# Mutating a nanobody against a DUF3291 protein

Our target is a DUF3291 domain-containing protein from Bacteroidota.

Target sequence: MIISTTELRVKDLLQLPLFFRLSKASVEQARRAPGNLQVSVRGTLLSGMTLTAWKDEASMMAYRNSGAHAEAMRNLKKVTRRYRTIWYEADGIPNWKEARQKLLQKPFREF

Starting nanobody, numbered sequentially along the chain: QVQLVESGGGLVQPGGSLRLSCAASGFISRIDYMGWYRQAPGKQRELVARFFDDGGTIYADSVKGRFTISGDNAKNTVYLQMNSLKPEDTAVYYCNANVLLPGSRFSTDNYWGQGTQVTVSS

Predicted complex (target, then binder):
Amino acid sequence: MIISTTELRVKDLLQLPLFFRLSKASVEQARRAPGNLQVSVRGTLLSGMTLTAWKDEASMMAYRNSGAHAEAMRNLKKVTRRYRTIWYEADGIPNWKEARQKLLQKPFREF
Amino acid sequence: QVQLVESGGGLVQPGGSLRLSCAASGFISRIDYMGWYRQAPGKQRELVARFFDDGGTIYADSVKGRFTISGDNAKNTVYLQMNSLKPEDTAVYYCNANVLLPGSRFSTDNYWGQGTQVTVSS
Repeated sequence: MIISTTELRVKDLLQLPLFFRLSKASVEQARRAPGNLQVSVRGTLLSGMTLTAWKDEASMMAYRNSGAHAEAMRNLKKVTRRYRTIWYEADGIPNWKEARQKLLQKPFREF
Repeated sequence: QVQLVESGGGLVQPGGSLRLSCAASGFISRIDYMGWYRQAPGKQRELVARFFDDGGTIYADSVKGRFTISGDNAKNTVYLQMNSLKPEDTAVYYCNANVLLPGSRFSTDNYWGQGTQVTVSS
């Protein structure tokens, strides 16, 4: 299976409504996406983390490149101060501690 | 904590039917979705069906037309009606719930049942 973990921080308080709308729509898309095995979310007012599990890379990429997630990516600079993401092959779904440890290997992209 | 209790597994002949039930209990603020997964020996766990809080459903291609997921949101319970069972449906069936964390607007966590065995034998 493929595990994807993403961390984002909102640009500023002015962008919160759009940030939440795009994030909620992306999560709802993931919940219904072909090949999705799990969707987990952690967050505060200004930041969020997602943990998604996918049967294969093709399923994950089809989700990323379409619908609400593709719209969120087009707006990333506008609503996001920084983000980082990792995806990797795994035999099981990690807990949040394990997922965060993997994610720490990736630098933030700043806007 | 949230606990999931499955029931309704068993042994059945090919072409037969079973109905699985899963009830969530404990401190539950809101369930975002409930679903059924299965794992056969030596195989990867796979999604069978999901039931969403708005009444929507999704199914794996291998079970479409044969299995029906339904839910009772008032009882935090999901059901899987399995018809036209095949030997390939033999697996441990796990209930899963994605539950909104207490005091959060959007943070969720996943809970799993212990599993119930379904065996379809000729």

Every structure and every shift in binding we discuss comes from computation, not from experiment.

## Round 1: Arg50Tyr

We begin in the nanobody's CDR2, with Arg50Tyr. The arginine hydrogen-bonds to the target's Asn36 and to the backbone at Arg31 and Leu37.

Predicted binding is sharply reduced, and the starting design remains the running best. The model cannot place the mutant reliably, so we have no new contacts to read. Arginine's guanidinium can donate hydrogen bonds in several directions at once, and a tyrosine hydroxyl probably cannot do that job.

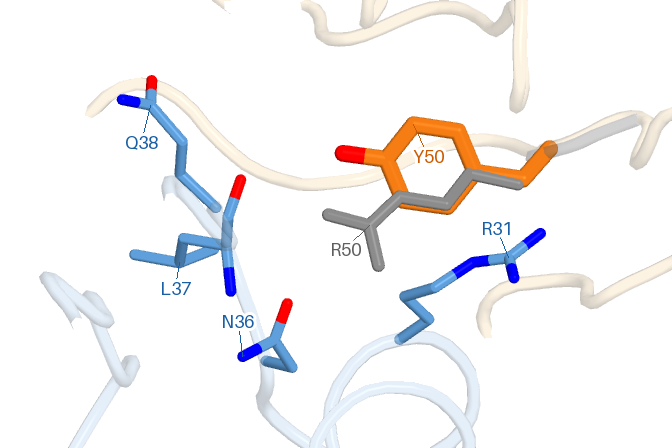
Arg50Tyr laid onto the earlier design's pose, with the old side chain in gray, the new one in orange, and target residues Arg31, Asn36, Leu37 and Gln38 in blue. In every panel, a dashed line is a polar contact in that particular model; some don't hold up in repeat predictions, and the text doesn't count them.

## Round 2: Phe52Tyr and Asp54Trp

Staying in CDR2, we take Phe52Tyr and Asp54Trp together. Phe52 lies against the target's helical Arg31 and Arg32, and Asp54 forms a salt bridge with Arg32.

The pair is strongly disfavored by the calculation, and neither mutation is kept. No trustworthy complex emerges. Tryptophan cannot make the salt bridge, and tyrosine adds a polar group to the ring, but this round cannot tell us which matters.

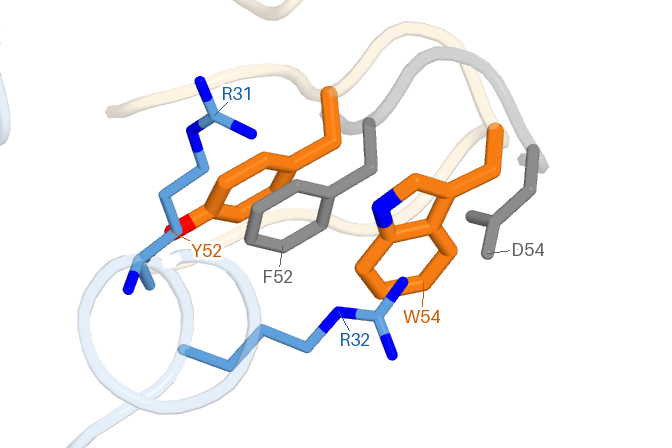
Phe52Tyr and Asp54Trp, with the target's Arg31 and Arg32.

## Round 3: Asn110Leu

Now to CDR3, for Asn110Leu. The asparagine sits along a target strand, touching Gln38 and hydrogen-bonding to Ser40 and the backbone of Val39.

By the model, this mutant is far less likely to bind, so we keep asparagine. The binding arrangement is left uncertain. Leucine is similar in size but has no amide, which suggests that filling the space is not enough.

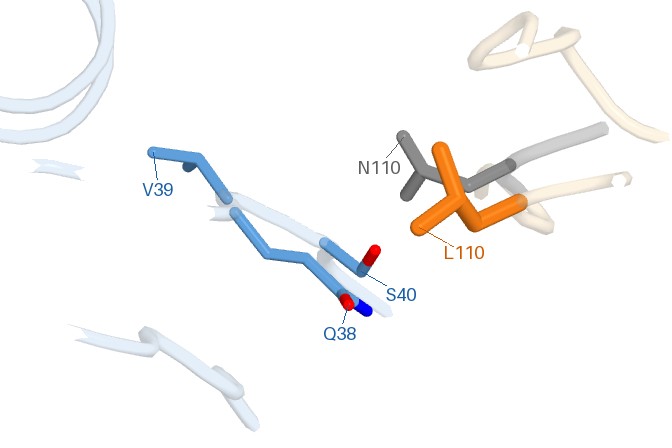
Asn110Leu, with the target's Gln38, Val39 and Ser40.

## Round 4: Asn98Lys

Another CDR3 asparagine, Asn98, hydrogen-bonds to the backbone of the target's Val39. Here the mutation is Asn98Lys.

Predicted binding is essentially unchanged, and the running best stays as it is. The lysine gives up the hydrogen bond and leans on Val39 instead. That bond appears replaceable, perhaps because the hydrocarbon part of lysine suits a valine neighbor.

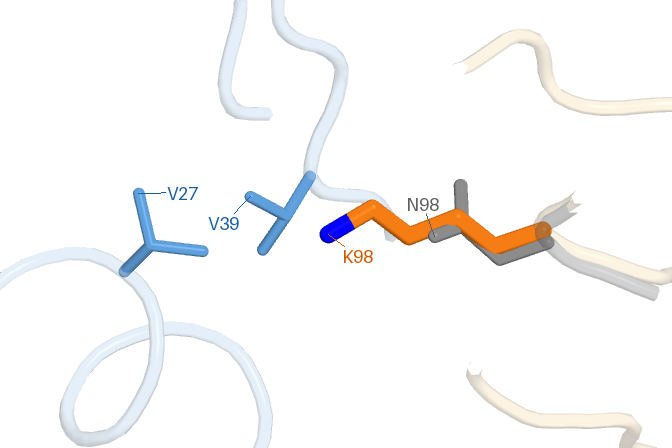
Asn98Lys, with the target's Val27 and Val39.

## Round 5: Phe52Tyr

What about Phe52Tyr on its own? This adds just a hydroxyl to the nanobody ring that rests against the target's Arg31 and Arg32.

The mutation is predicted to be very harmful and is dropped. The model finds no convincing way to seat the nanobody. The ring's surroundings may be too closely fitted for an extra polar atom. Since this alone could account for round 2, the effect of Asp54Trp remains unknown.

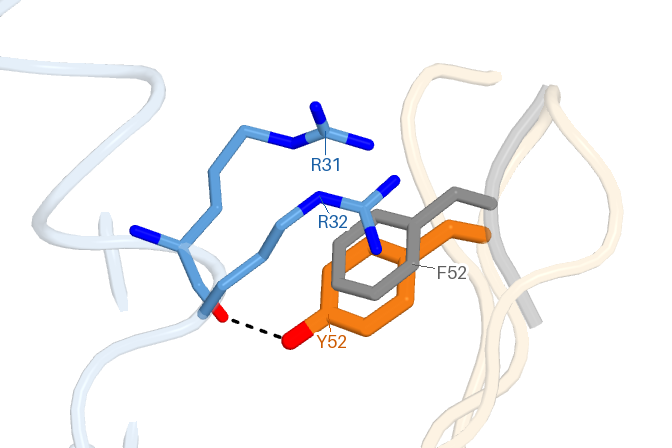
Phe52Tyr, with the target's Arg31 and Arg32.

## Round 6: Asn98Tyr and Arg105Pro

Back in CDR3, we have Asn98Tyr with Arg105Pro. Asn98 has its hydrogen bond to the target's Val39 backbone, while Arg105 makes no lasting contact with the target.

The double mutant outperforms the starting design in silico and becomes the running best. Tyr98 rests on Val39, and Pro105 likewise has no stable contact. Elsewhere, the target's Arg31 loses a hydrogen bond with the backbone of the nanobody's Asp32 and a salt bridge with its Asp53.

The ring may cover the valine well. Proline may stiffen the loop, and it removes a positive charge from a loop that faces the target's Arg42. We cannot divide the credit between the mutations.

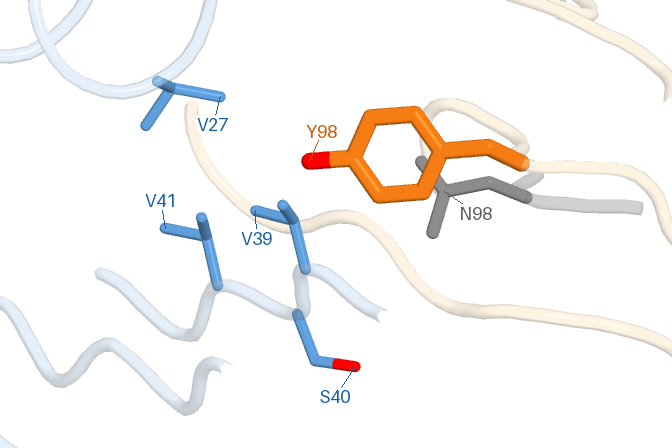
Asn98Tyr, with the target's Val27, Val39, Ser40 and Val41.

## Round 7: Ser104Arg

Just beside that proline, we try Ser104Arg. The serine only grazes the target's Gly43.

Predicted binding is reduced, so the serine stays. The new arginine lands close to the target's Arg42, and repulsion between the positive charges is a plausible cause in this arrangement.

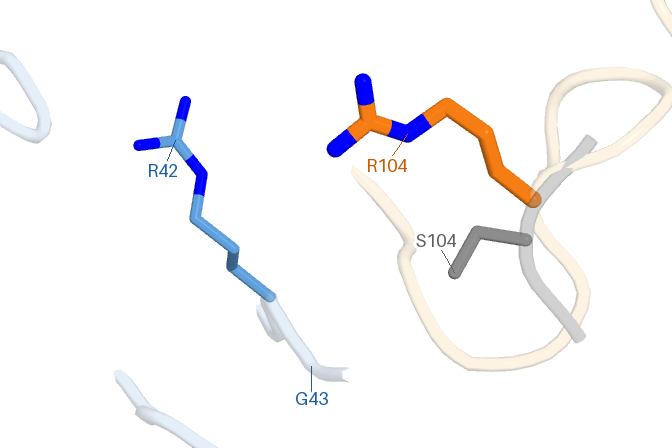
Ser104Arg, with the target's Arg42 and Gly43.

## Round 8: Asp32Phe

We move to CDR1 for Asp32Phe. In the running best, the aspartate touches the target's Arg31 and forms a salt bridge with it.

The calculation favors this mutation, and it joins the running best. The salt bridge is gone, but Phe32 keeps contact with Arg31. Why might that be a good trade? An exposed salt bridge competes with water and often contributes little, whereas an aromatic face can cover arginine's long side chain and attract its charge.

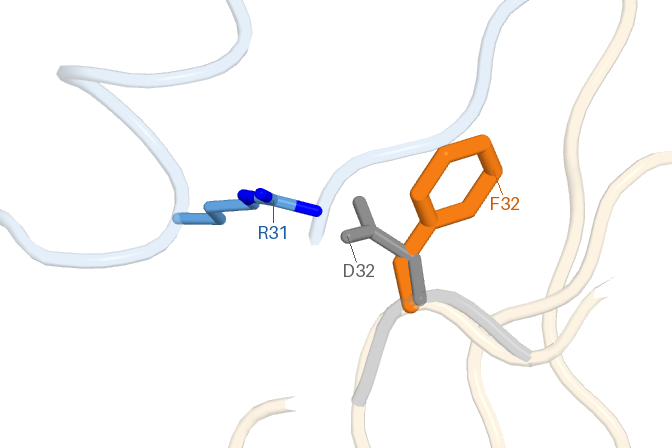
Asp32Phe, with the target's Arg31.

## Round 9: Ser104Arg

Ser104Arg returns, now with Phe32 in place. The CDR3 serine still only brushes the target's Gly43.

This time the mutation is predicted to be harmless, though with no clear gain it is not kept. Arg104 has no persistent target contact, and its neighbors shift. The nanobody's Phe106 gains a backbone-to-backbone hydrogen bond with Gly43, and its Asp109 gains a hydrogen bond to the target's Trp96. Meanwhile, Arg42 loses its salt bridge with Asp109 and its hydrogen bond with the nanobody's Thr108 backbone. The arginine's cost seems to depend on whether it settles near Arg42.

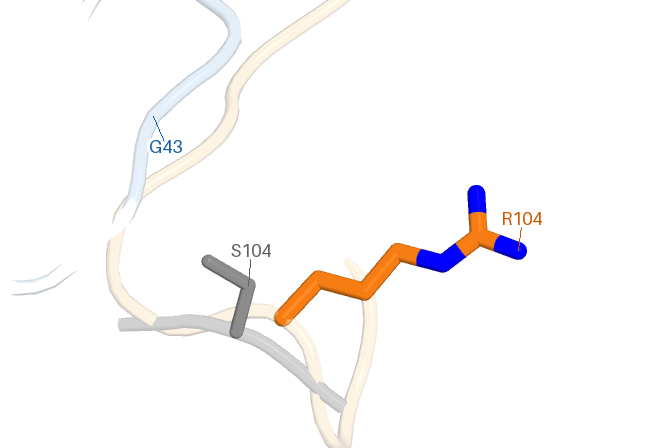
Ser104Arg, with the target's Gly43.

## Round 10: Asn110Ser

Next is Asn110Ser in CDR3. At this point the asparagine touches the target's Gln38 and hydrogen-bonds to the Val39 backbone.

The mutant underperforms by a wide margin in silico, and we set it aside. Yet serine makes those same contacts, so they do not explain the drop. Taken with leucine, the result suggests that this site needs both the reach and the polarity of asparagine.

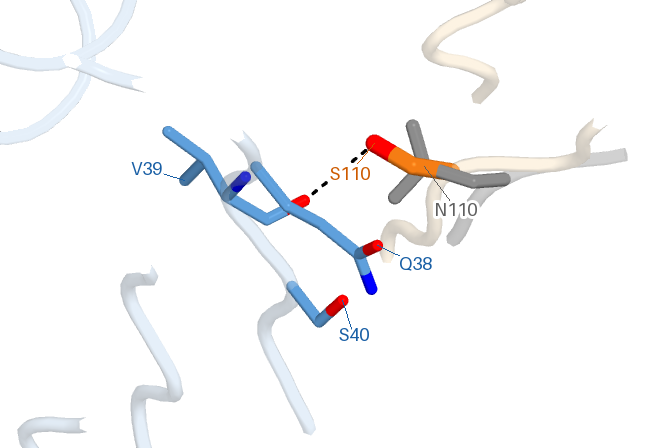
Asn110Ser, with the target's Gln38, Val39 and Ser40.

## Round 11: Phe52Ile

With Phe52Ile, the CDR2 ring that spans the target's Arg31 and Arg32 becomes a branched aliphatic group.

Predicted binding is greatly reduced, and phenylalanine stays. Ile52 reaches only Arg32. Elsewhere on the nanobody, the Phe32 backbone and Asp53 gain polar contacts with Arg31, and Tyr33 hydrogen-bonds to the target's Val39 backbone, while Thr108 loses its backbone bond to Arg42. The gains evidently fall short. Recalling tyrosine, we can infer that this position prefers a flat ring with no polar tip.

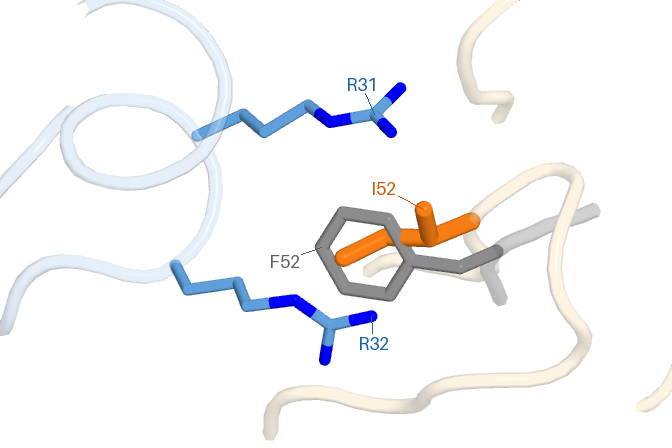
Phe52Ile, with the target's Arg31 and Arg32.

## Round 12: Ile58Gly and Ser107Gly

Here we combine Ile58Gly in CDR2 with Ser107Gly in CDR3. Ile58 has only a glancing contact with the target's Arg31. Ser107 lies against Arg42 and hydrogen-bonds to the Gly43 backbone.

The model makes this design much less likely to bind, so neither mutation goes forward. Gly58 has no consistent target contact, and Gly107 just skims Val41. The nanobody's Thr108 loses its backbone bond to Arg42, although its Gln44 and Tyr98 now touch the target's Asp91 and Arg31, respectively. Lost side chains and looser loops could both contribute, and we cannot single out either glycine.

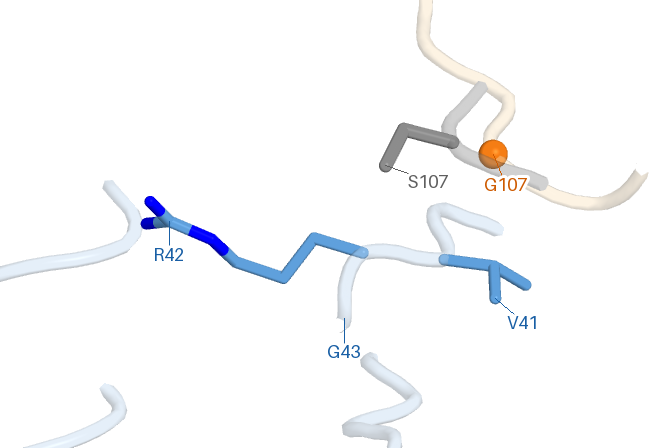
Ser107Gly, with the target's Val41, Arg42 and Gly43.

## Round 13: Arg50Gly

Arg50Gly removes the CDR2 side chain that hydrogen-bonds to the target's Asn36 and the backbone at Arg31 and Leu37.

The calculation heavily disfavors it, and the running best stands. No dependable complex is predicted. Glycine cannot crowd anything, so missing hydrogen bonds are the likelier explanation shared with tyrosine.

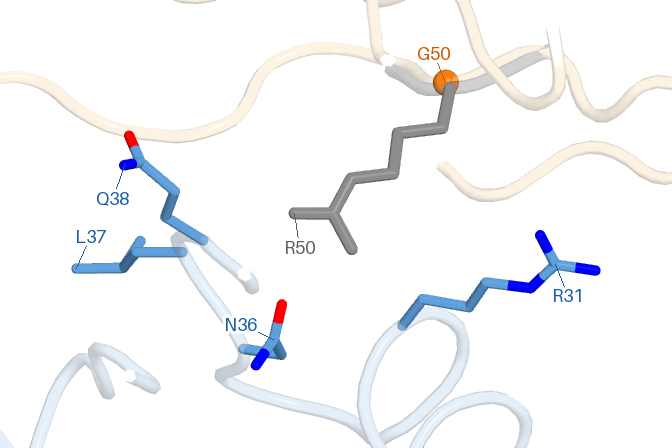
Arg50Gly laid onto the earlier design's pose, with the target's Arg31, Asn36, Leu37 and Gln38.

## Round 14: Ser107Asp

Now consider Ser107Asp. This is the CDR3 serine that rests against the target's Arg42 and hydrogen-bonds to the Gly43 backbone.

Predicted binding is improved, giving us a new running best. Asp107 preserves both contacts, and the nanobody's Asp109 now touches the target's Ser40. A negative charge probably suits the neighborhood of Arg42, although no salt bridge from Asp107 appears in the model.

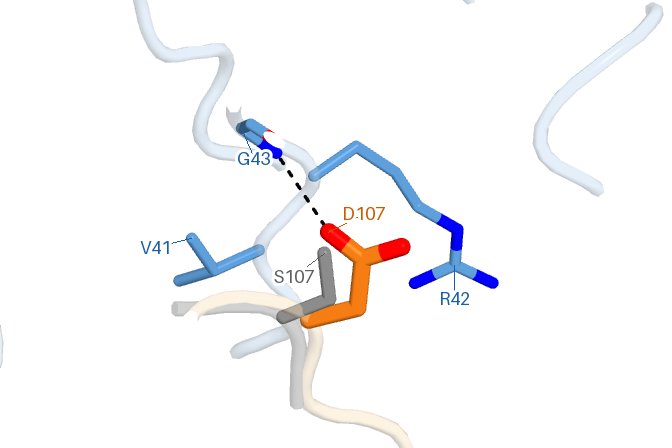
Ser107Asp, with the target's Val41, Arg42 and Gly43.

## Round 15: Phe32Ile

In CDR1, Phe32Ile replaces the ring lying against the target's Arg31.

This mutant underperforms the running best in silico, so Phe32 is retained. Isoleucine still touches Arg31. The nanobody's Tyr98 gains a hydrogen bond to Arg31, and its Thr108 backbone gains one to Ser40, while Asp109 loses contact with that serine. With phenylalanine ahead of both aspartate and isoleucine, the advantage seems to lie in the aromatic face.

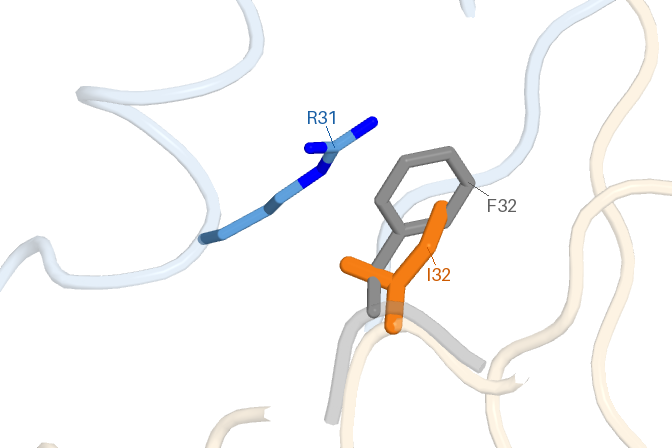
Phe32Ile, with the target's Arg31.

## Round 16: Asn110Ser

We revisit Asn110Ser, now alongside Asp107. The asparagine still touches the target's Gln38 and hydrogen-bonds to the Val39 backbone.

Once more the mutation is predicted to be severely harmful, and it is discarded. Serine keeps the local contacts, and the nanobody's Asp109 trades its packing against Ser40 for a hydrogen bond. Farther off, its Phe32 loses contact with Arg31, and its Arg50 loses the bond to the Leu37 backbone. Asparagine may help seat the whole nanobody.

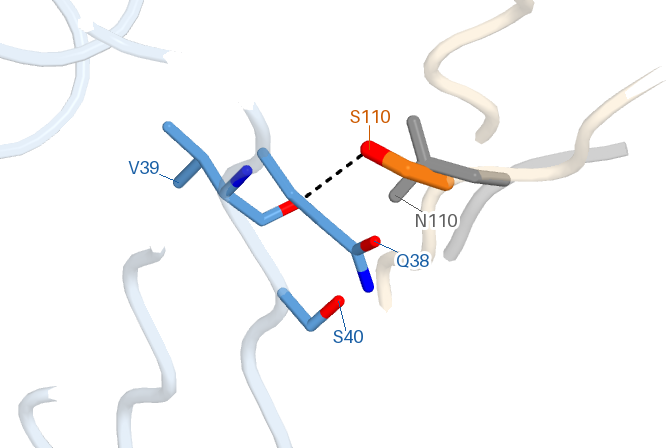
Asn110Ser, with the target's Gln38, Val39 and Ser40.

## Round 17: Arg50Thr

Arg50Thr puts a short polar side chain in CDR2, where arginine bonds to the target's Asn36 and the backbone at Arg31 and Leu37.

The mutant is far less likely to bind, by the model, and arginine stays. Its position on the target is unresolved. Like tyrosine and glycine, threonine presumably lacks the combination of reach and hydrogen-bond donors needed here.

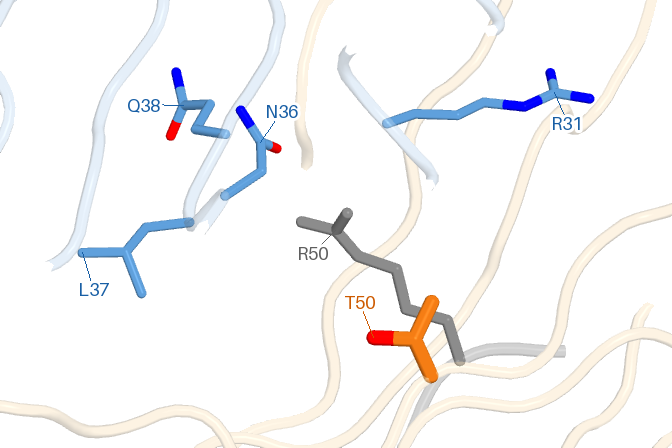
Arg50Thr, with the target's Arg31, Asn36, Leu37 and Gln38.

## What the predictions favor

The overall best comes from round 14 and carries Asp32Phe, Asn98Tyr, Arg105Pro and Ser107Asp. Its predicted binding is greatly improved over the start, and its interface is modelled with confidence.

Final nanobody: QVQLVESGGGLVQPGGSLRLSCAASGFISRIFYMGWYRQAPGKQRELVARFFDDGGTIYADSVKGRFTISGDNAKNTVYLQMNSLKPEDTAVYYCNAYVLLPGSPFDTDNYWGQGTQVTVSS

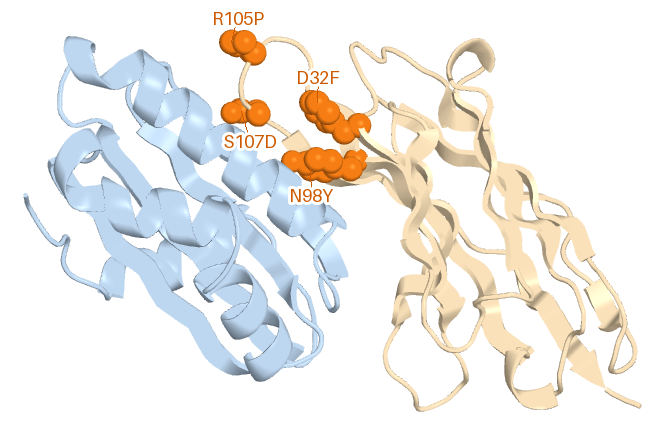
The final complex, with the target in pale blue, the nanobody in pale orange and the side chains that differ from the start as orange spheres.

So what does this target want? Around its helical Arg31 and Arg32, the predictions favor aromatic faces, with phenylalanine at nanobody positions 32 and 52. Tyr33 also touches Arg31, and Asp54 pairs with Arg32, though neither is tested alone.

Where the target offers backbone for hydrogen bonding, the model prefers well-fitted polar side chains: Arg50 reaching Arg31, Asn36 and Leu37, and Asn110 reaching Val39. Every replacement tried at either position carries a large predicted cost. The nanobody's Tyr37 and Thr108, never mutated, add bonds to Leu37 and Val41. Position 98 is more tolerant, with tyrosine against Val39 favored in combination with Pro105.

Near the target's Arg42, the predictions favor negative charge: Asp107 sits alongside, and Asp109 forms the salt bridge. Next to them, the untested Phe106 covers the target's Phe20, Gly43, Thr44 and Leu45.

The calculations advise against positive charge close to Arg42, isoleucine in place of either Phe32 or Phe52, a hydroxyl on ring 52, and glycines at 58 and 107 together. Above all, they favor leaving Arg50, Phe52 and Asn110 as they are.